Researcher: The target is a helix-turn-helix transcriptional regulator from Enterobacteriaceae, possibly just one domain of it: MSEVDSIERSGESNACSSSLVIKIKNIVAHKHLIVYINMCDIVIYTNEECLSFKKGDLIFIERGLRFNCEIKKHNKESPPLQFADIDGVTLKYLKDMIHTLYGYKLDEKQLSRCLADKIIGVNTNEYYVRLFNLICNASDNITKAIKVAYLISKLEVRDKLIFSLNISAATVFSDKIRNLILEDLSRKWRLSLIADKFNVSEVTIRKRLESENTSFNNLILDLRMNKALQLLHENEKQIHQISKLIGISNPSYFIKIFKDYFGVTPKQYMLYFRIK

The starting design is a 64-residue minibinder: MSKKIKLIEKLFAAFLEFLKEIGDKEIFKIVYKLLKKAVKKYPKDKKLRKILKEFEKLYKEIVK

A model of the two together, with the target as the first chain:
């Protein structure tokens, strides 16, 4: 009922760039993410599948996923989403804790997984929201891992989520290249520099990245765009400062690339999320 | 002395602080059992013994 009413509102339904709706494409989860759906509805989709989540949902997004989303925030006064990331160090602690504390046995055999197995949603209550906030405020990786392990232990989707976390924890060749680039994201990276660092040929690097369905240029672009989003959420830097930090000296060119990549301008993105 | 021992100390200290916040009896018992094994394996580690005493104090408040 309320969805029909919101759709039927005149004028606003005709503007895809309305202040309450944003469509973002090409989001890449560079870390395993925990996202709390606050005052919004969100549709996450790929070319083949889609998932819908609403206010009060907690979702777990597997590292490495590329997806699009449409967010319909319920008001302009509240952040639509809150999130915590789980980096590789935290994932290693988490795996050890789950094995030790709960005796969990990792059975591999899950051969085919749909989007819902990689973006896992649960309904929350006040107790789970408190646990999420404790994770967001964790002071170090060990503390975060303990709190995440505890939260997972209370969820009915525990086994599916542990499998997804194992996938997120697995390191691949491209991760080594990403880590090197992240040491100085603004540097003018060339494939020859990467090849020298790993003592292999450029052809070898291209072939290994191709087997992972990516390329050197795509890795750099994905990393730079992800850093731009992070800096926009922090709301501490102007567009030209962000452009410089990610290695794109021309701010106008940065804005064009950002819009081509995400489907919205940096300003549209920043204004939508009520930047802190 | 080793990097492993320092990690174990941090792990149990972090568990202690978290369990004070949450008070979950089931996870407490598991961690307490593991901590006793760790103290037995590293009997000269003063920090692990101190953490164990804090766990025993918390036990009276959570598990009874």
């Amino acid at each position: 009922m309320s969805e029909v009413d919101s759709i039927e509102r005149s004028g606003e339904s005709n503007a895809c760039s309305s202040s309450l709706v944003i469509k973002i494409k090409n989001i890449v989860a560079h870390k395993h993410l925990i996202v709390y759906i606050n005052m919004c509805d969100i549709v996450i989709y790929t070319n083949e599948e889609c998932l819908s989540f609403k206010k009060g949902d907690l979702i777990f997004i597997e590292r490495g996923l590329r997806f699009n989303c449409e967010i319909k925030k319920h008001n302009k006064e509240s952040p639509p989403l809150q999130f915590a990331d789980i980096d590789g160090v935290t994932l290693k602690y988490l795996k050890d804790m789950i094995h030790t504390l709960y005796g969990y046995k990792l059975d591999e055999k899950q051969l085919s997984r749909c989007l819902a197995d990689k973006i896992i949603g649960v309904n929350t209550n006040e107790y789970y929201v408190r646990l999420f906030n404790l994770i967001c405020n964790a002071s170090d990786n060990i503390t975060k891992a303990i709190k995440v392990a505890y939260l997972i232990s209370k969820l009915e989707v525990r086994d599916k989520l542990i499998f997804s976390l194992n996938i997120s924890a697995a390191t691949v060749f491209s991760d080594k290249i990403r880590n090197l680039i992240l040491e100085d994201l603004s540097r003018k990276w060339r494939l020859s520099l990467i090849a020298d660092k790993f003592n292999v040929s450029e052809v070898t690097i291209r072939k290994r990245l191709e087997s992972e369905n990516t390329s050197f240029n795509n890795l750099i672009l994905d990393l730079r765009m992800n850093k731009a989003l992070q800096l926009l959420h922090e709301n501490e830097k102007q567009i030209h400062q962000i452009s410089k930090l990610i290695g794109i000296s021309n701010p106008s060119y940065f804005i064009k690339i950002f819009k081509d990549y995400f489907g919205v301008t940096p300003k549209q993105y920043m204004l939508y999320f009520r930047i802190k | 002395m080793s990097k492993k021992i320092k990690l174990i100390e941090k792990l149990f200290a972090a568990f202690l602080e978290f369990l004070k916040e949450i008070g979950d009896k089931e996870i407490f018992k598991i961690v307490y059992k593991l901590l006793k094994k760790a103290v037995k394996k590293y009997p000269k580690d003063k920090k692990l013994r101190k953490i164990l005493k804090e766990f025993e104090k918390l036990y009276k408040e959570i598990v009874k």

How does it sit?

Modeller: All structures and binding outcomes here come from prediction, with nothing measured. The binder's first helix lays L7, L11, F15, F18 and I22 along a largely hydrophobic, helical surface running from target Y93 and I142 past I146 to Y150. Binder D24 follows in a loop, and the second helix sets I27, I30 and L34 against target T100, L101, Y102 and Y150. This design is the initial baseline.

Researcher: What about A14W/F15M/F18I?

Modeller: Binder A14 grazes target I142, T143 and I146. F15 rests on target L101 and I146, and F18 on I146, K147 and Y150. Predicted affinity falls sharply, with no reliable placement for the binder. Losing both rings or crowding position 14 could be responsible.

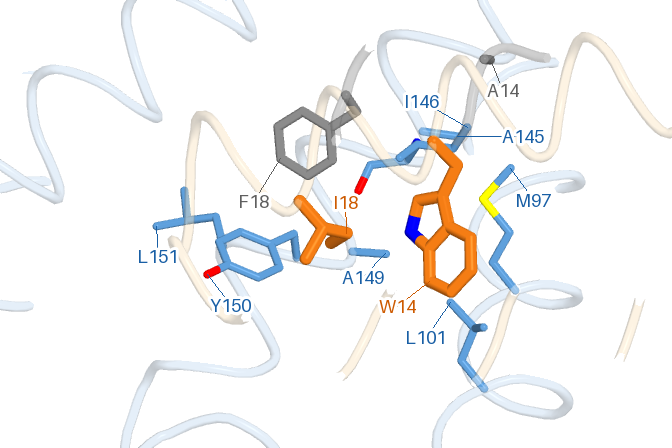
F18I and A14W are overlaid on the baseline pose near target L101, I146 and Y150, with old side chains gray, new ones orange and target residues blue. In every panel, a dashed line is a polar contact in that particular model; the text follows the consensus of the predictions, so the two can differ.

Researcher: And A14S/E21Q/D24F?

Modeller: Besides A14, this changes E21, which brushes target L134, and D24, which lies against target Y150, hydrogen-bonds to it and forms a salt bridge with K154. The variant is predicted to be very damaging, and its position is uncertain. Phenylalanine can make neither of aspartate's polar bonds, a plausible cause.

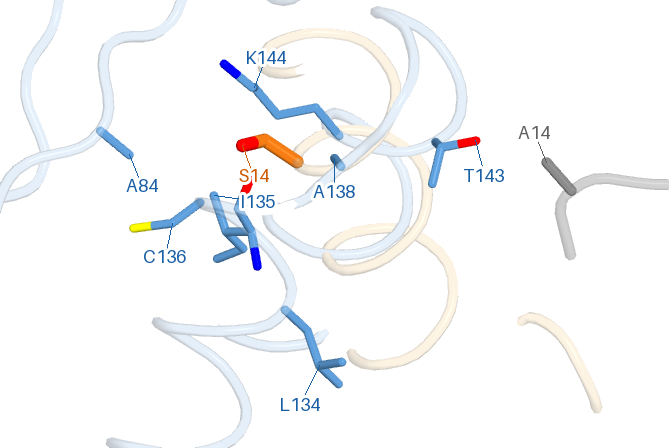
A14S is superimposed on the baseline pose, with target L134, T143 and K144.

Researcher: How does A14R/F18L/L34V fare?

Modeller: A14 and F18 change along with L34, which touches target T100. Predicted affinity drops steeply, and no convincing complex emerges. Leucine keeps position 18 hydrophobic but may not replace a broad, flat ring, though the other substitutions could also matter.

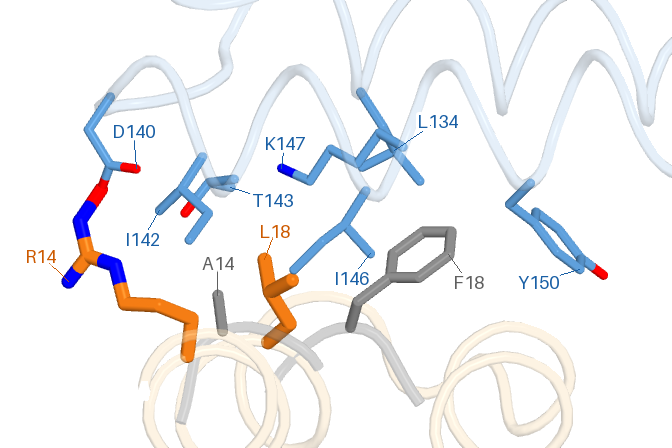
F18L and A14R appear with target I142, I146, K147 and Y150.

Researcher: What happens with L11K/I22M/D24F?

Modeller: L11 leans on target I146, I22 on L131 and Y150, and D24 pairs with K154. The combination is predicted to be highly damaging, leaving the binding mode unresolved. It removes the salt bridge and puts a charge beside a hydrophobic patch, either of which could hurt.

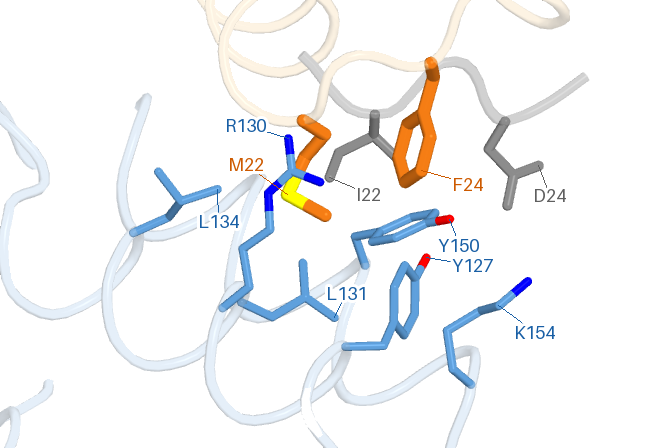
I22M and D24F are shown with target L131, Y150 and K154.

Researcher: And K10M/F18V/E21I?

Modeller: K10 and E21 only skim target I142 and L134, respectively, while F18 sits centrally. Predicted affinity falls a long way, without a dependable pose. Extra hydrophobicity at the edges apparently cannot offset a smaller side chain at 18.

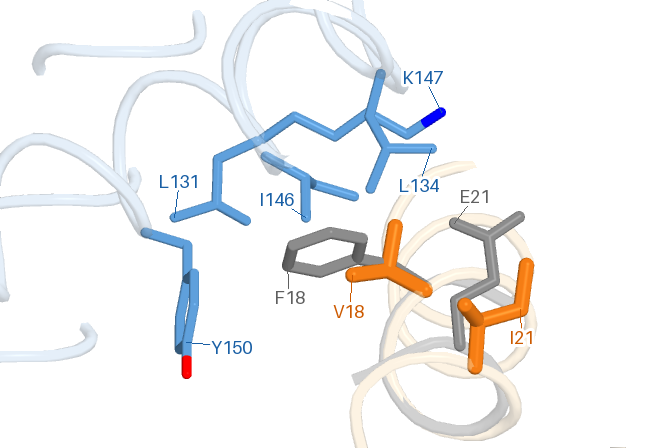
F18V and E21I are laid over the baseline pose beside target L134, I146 and Y150.

Researcher: What does F15A/D24M do?

Modeller: It replaces the ring against target L101 and I146, and the acid facing K154. The predicted damage is severe, and the binder finds no clear seat. Alanine probably leaves a hollow, and methionine cannot form a salt bridge.

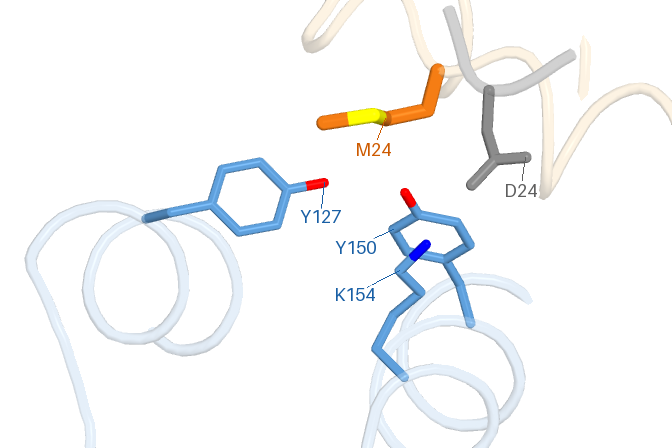
D24M is drawn with target Y127, Y150 and K154.

Researcher: What about A14V/F18V/D24N?

Modeller: All originally touch the target between I142 and K154. Predicted affinity plainly falls, and the pose is again doubtful. Asparagine keeps aspartate's shape without its charge, but the accompanying valines make its effect impossible to separate.

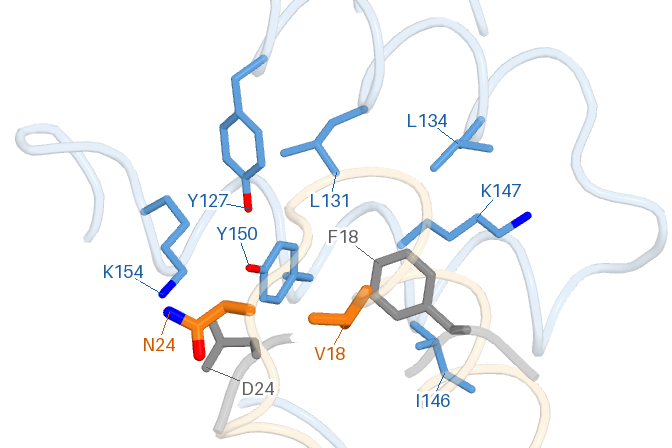
F18V and D24N are overlaid on the baseline pose near target I146, Y150 and K154.

Researcher: And F18K/D24M?

Modeller: Both original residues contact target Y150. Replacing them is predicted to be strongly damaging, with no trustworthy arrangement of the chains. Lysine may be repelled by target K147, on top of the lost ring and acid.

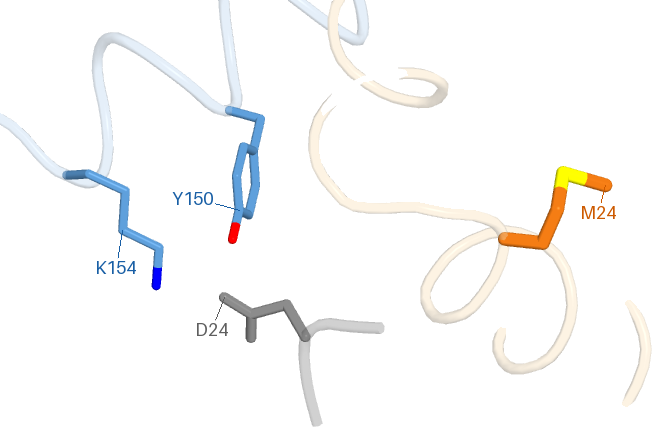
D24M is superimposed on the baseline pose beside target Y150 and K154.

Researcher: How about K10V/D24Y?

Modeller: K10 is marginal at target I142, while D24 bonds to Y150 and K154. Predicted affinity plunges, and the placement is unreliable. Tyrosine can hydrogen-bond, but it is bulky and neutral, probably a poor stand-in for aspartate.

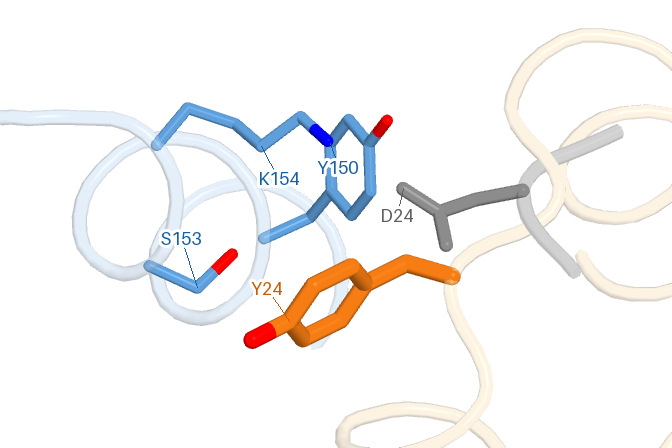
D24Y appears with target Y150, S153 and K154.

Researcher: What comes of A14G/I27F/I30L?

Modeller: A14 makes only light contact, I27 lies against target Y102 and Y150, and I30 meets L101. Predicted affinity clearly rises, making this the baseline. G14 just grazes target I146, F27 rests on Y150, and L30 has no consistent partner, while binder L34 now reaches L101. Aromatic packing on Y150 may help, but no substitution is tested alone.

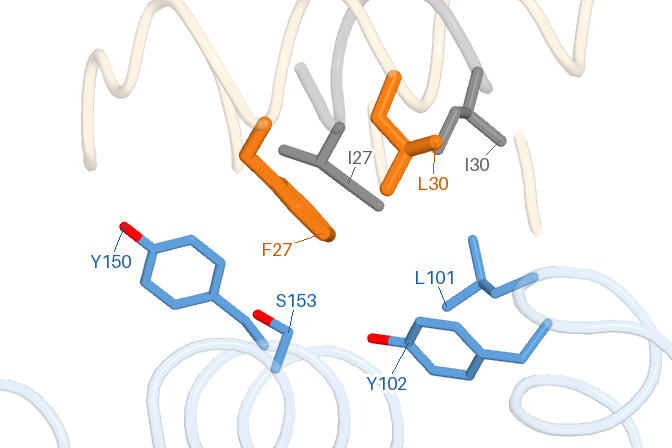
I27F and I30L are shown with target L101, Y102, Y150 and S153.

Researcher: From there, I22R/D24E/L34M?

Modeller: I22 now touches target Y150, L34 touches L101, and D24 keeps its bonds. The variant is predicted to be very damaging, with no well-defined complex. Glutamate preserves the charge but may be too long, and arginine could be repelled by target R130.

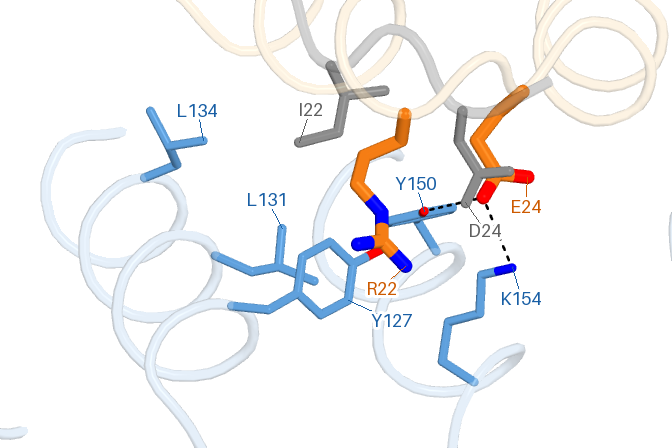
D24E and I22R are drawn with target Y127, Y150 and K154.

Researcher: And K10M/D24M?

Modeller: In this baseline K10 lies against target I142, and D24 still pairs with K154. Predicted affinity falls heavily, and the pose becomes uncertain. Losing the aspartate is the likelier cause, since every variant lacking it has fared badly.

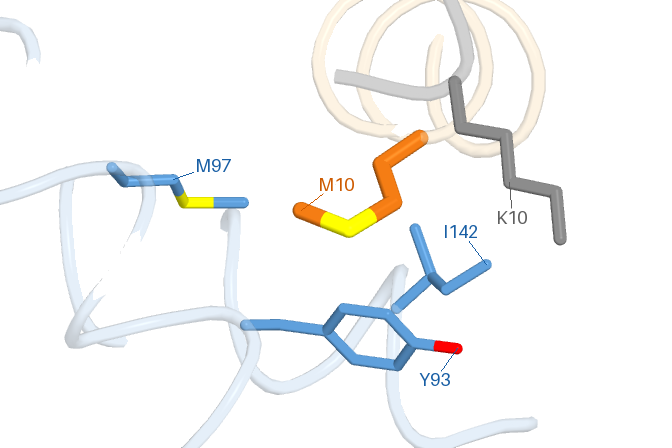
K10M appears with target Y93, M97 and I142.

Researcher: What about I22E/L34N?

Modeller: These replace hydrophobic contacts with target Y150 and L101, respectively. The pair is predicted to be highly advantageous and becomes the baseline. E22 keeps the Y150 contact and adds a salt bridge to target R130. N34 nestles against target T100 and L101, hydrogen-bonding to the L101 backbone. Binder L11, F12 and L30 also gain contacts, with target D96, T100 and Y102 in turn. Polar bonds at the rim probably help anchor the hydrophobic core, though the credit cannot be divided.

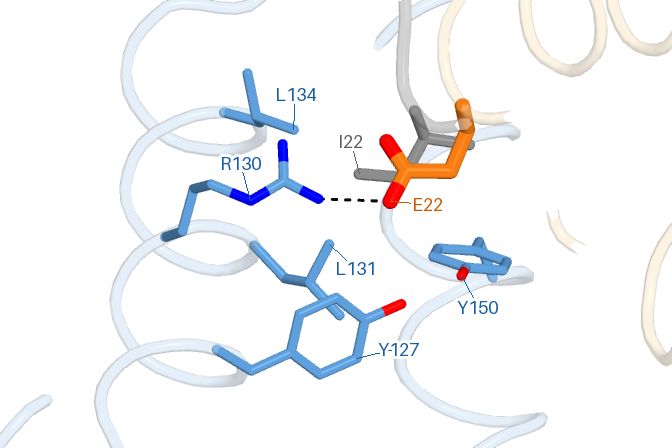
I22E is shown with target Y127, R130 and Y150.

Researcher: And K10R/F18H?

Modeller: K10 touches target I142, and F18 spans I146, K147 and Y150. Predicted affinity falls sharply. Both new residues keep those partners, and H18 even hydrogen-bonds to K147, though binder L11 loses target D96. The contacts hardly explain so large a drop. Histidine may be too small and polar for this spot.

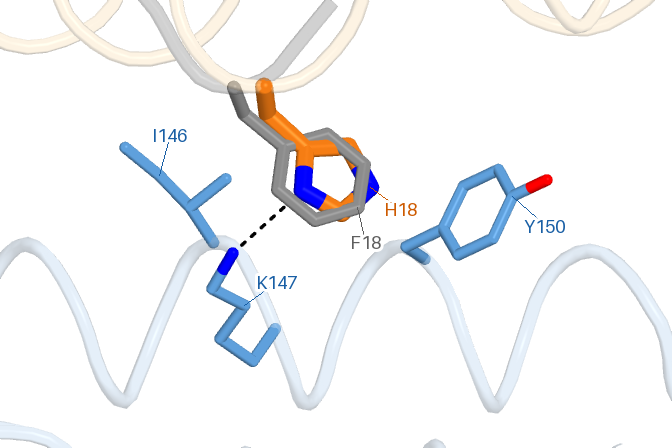
F18H is drawn with target I146, K147 and Y150.

Researcher: What does L11Y/D45S/K53R do?

Modeller: L11 now sits against target D96, M97 and I142, while D45, in a loop, and K53, in the third helix, have no lasting target contact. Predicted affinity plainly rises, and the substitutions are kept. Y11 lies against target Y93, D96 and M97 and hydrogen-bonds to D96, while binder L7 loses Y93 and D96. S45 and R53 still make no stable contact. A ring with a polar tip seems suited to this mixed patch, although the other substitutions could contribute indirectly.

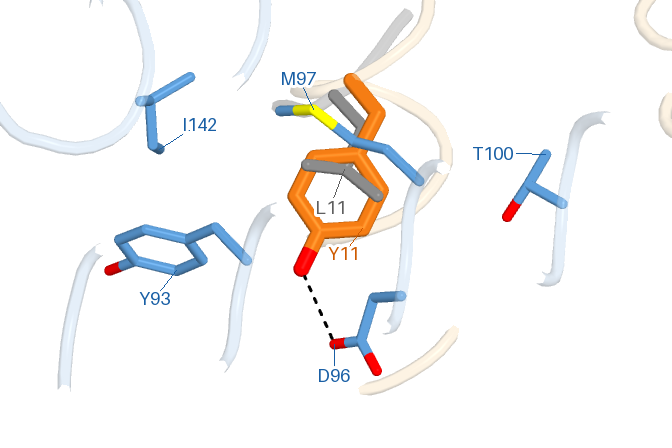
L11Y appears with target Y93, D96, M97 and I142.

Researcher: Which design is best overall?

Modeller: That variant, carrying L11Y/A14G/I22E/I27F/I30L/L34N/D45S/K53R. Its interface is modelled with confidence, and its predicted affinity is far above the starting design's. Its sequence is: MSKKIKLIEKYFAGFLEFLKEEGDKEFFKLVYKNLKKAVKKYPKSKKLRKILREFEKLYKEIVK

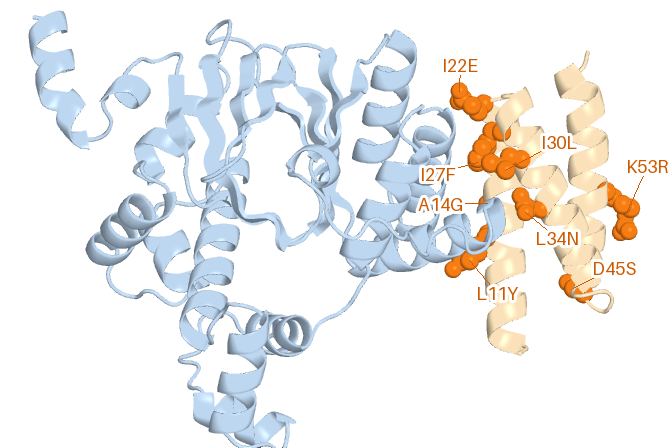
The final complex has the target in pale blue, the binder in pale orange and side chains that differ from the start as orange spheres.

Researcher: What does this target want from a binder?

Modeller: The predictions favor a hydrophobic, aromatic core. Binder F15 covers target M97, L101 and I146, F18 covers I146, K147 and Y150, and F27 and L30 both meet L101. Around that core they favor matched polar groups: D24 for target Y150 and K154, E22 for R130, N34 for the L101 backbone and Y11 for D96.

Above all, they argue against replacing F18 or D24, even with similar residues. Every unfavorable variant changes at least one of them, and every favorable one keeps both. Shrinking F15, enlarging position 14 and adding positive charge at 11 or 22 also look risky, but those substitutions only appear alongside changes to F18 or D24, so their own cost is unknown.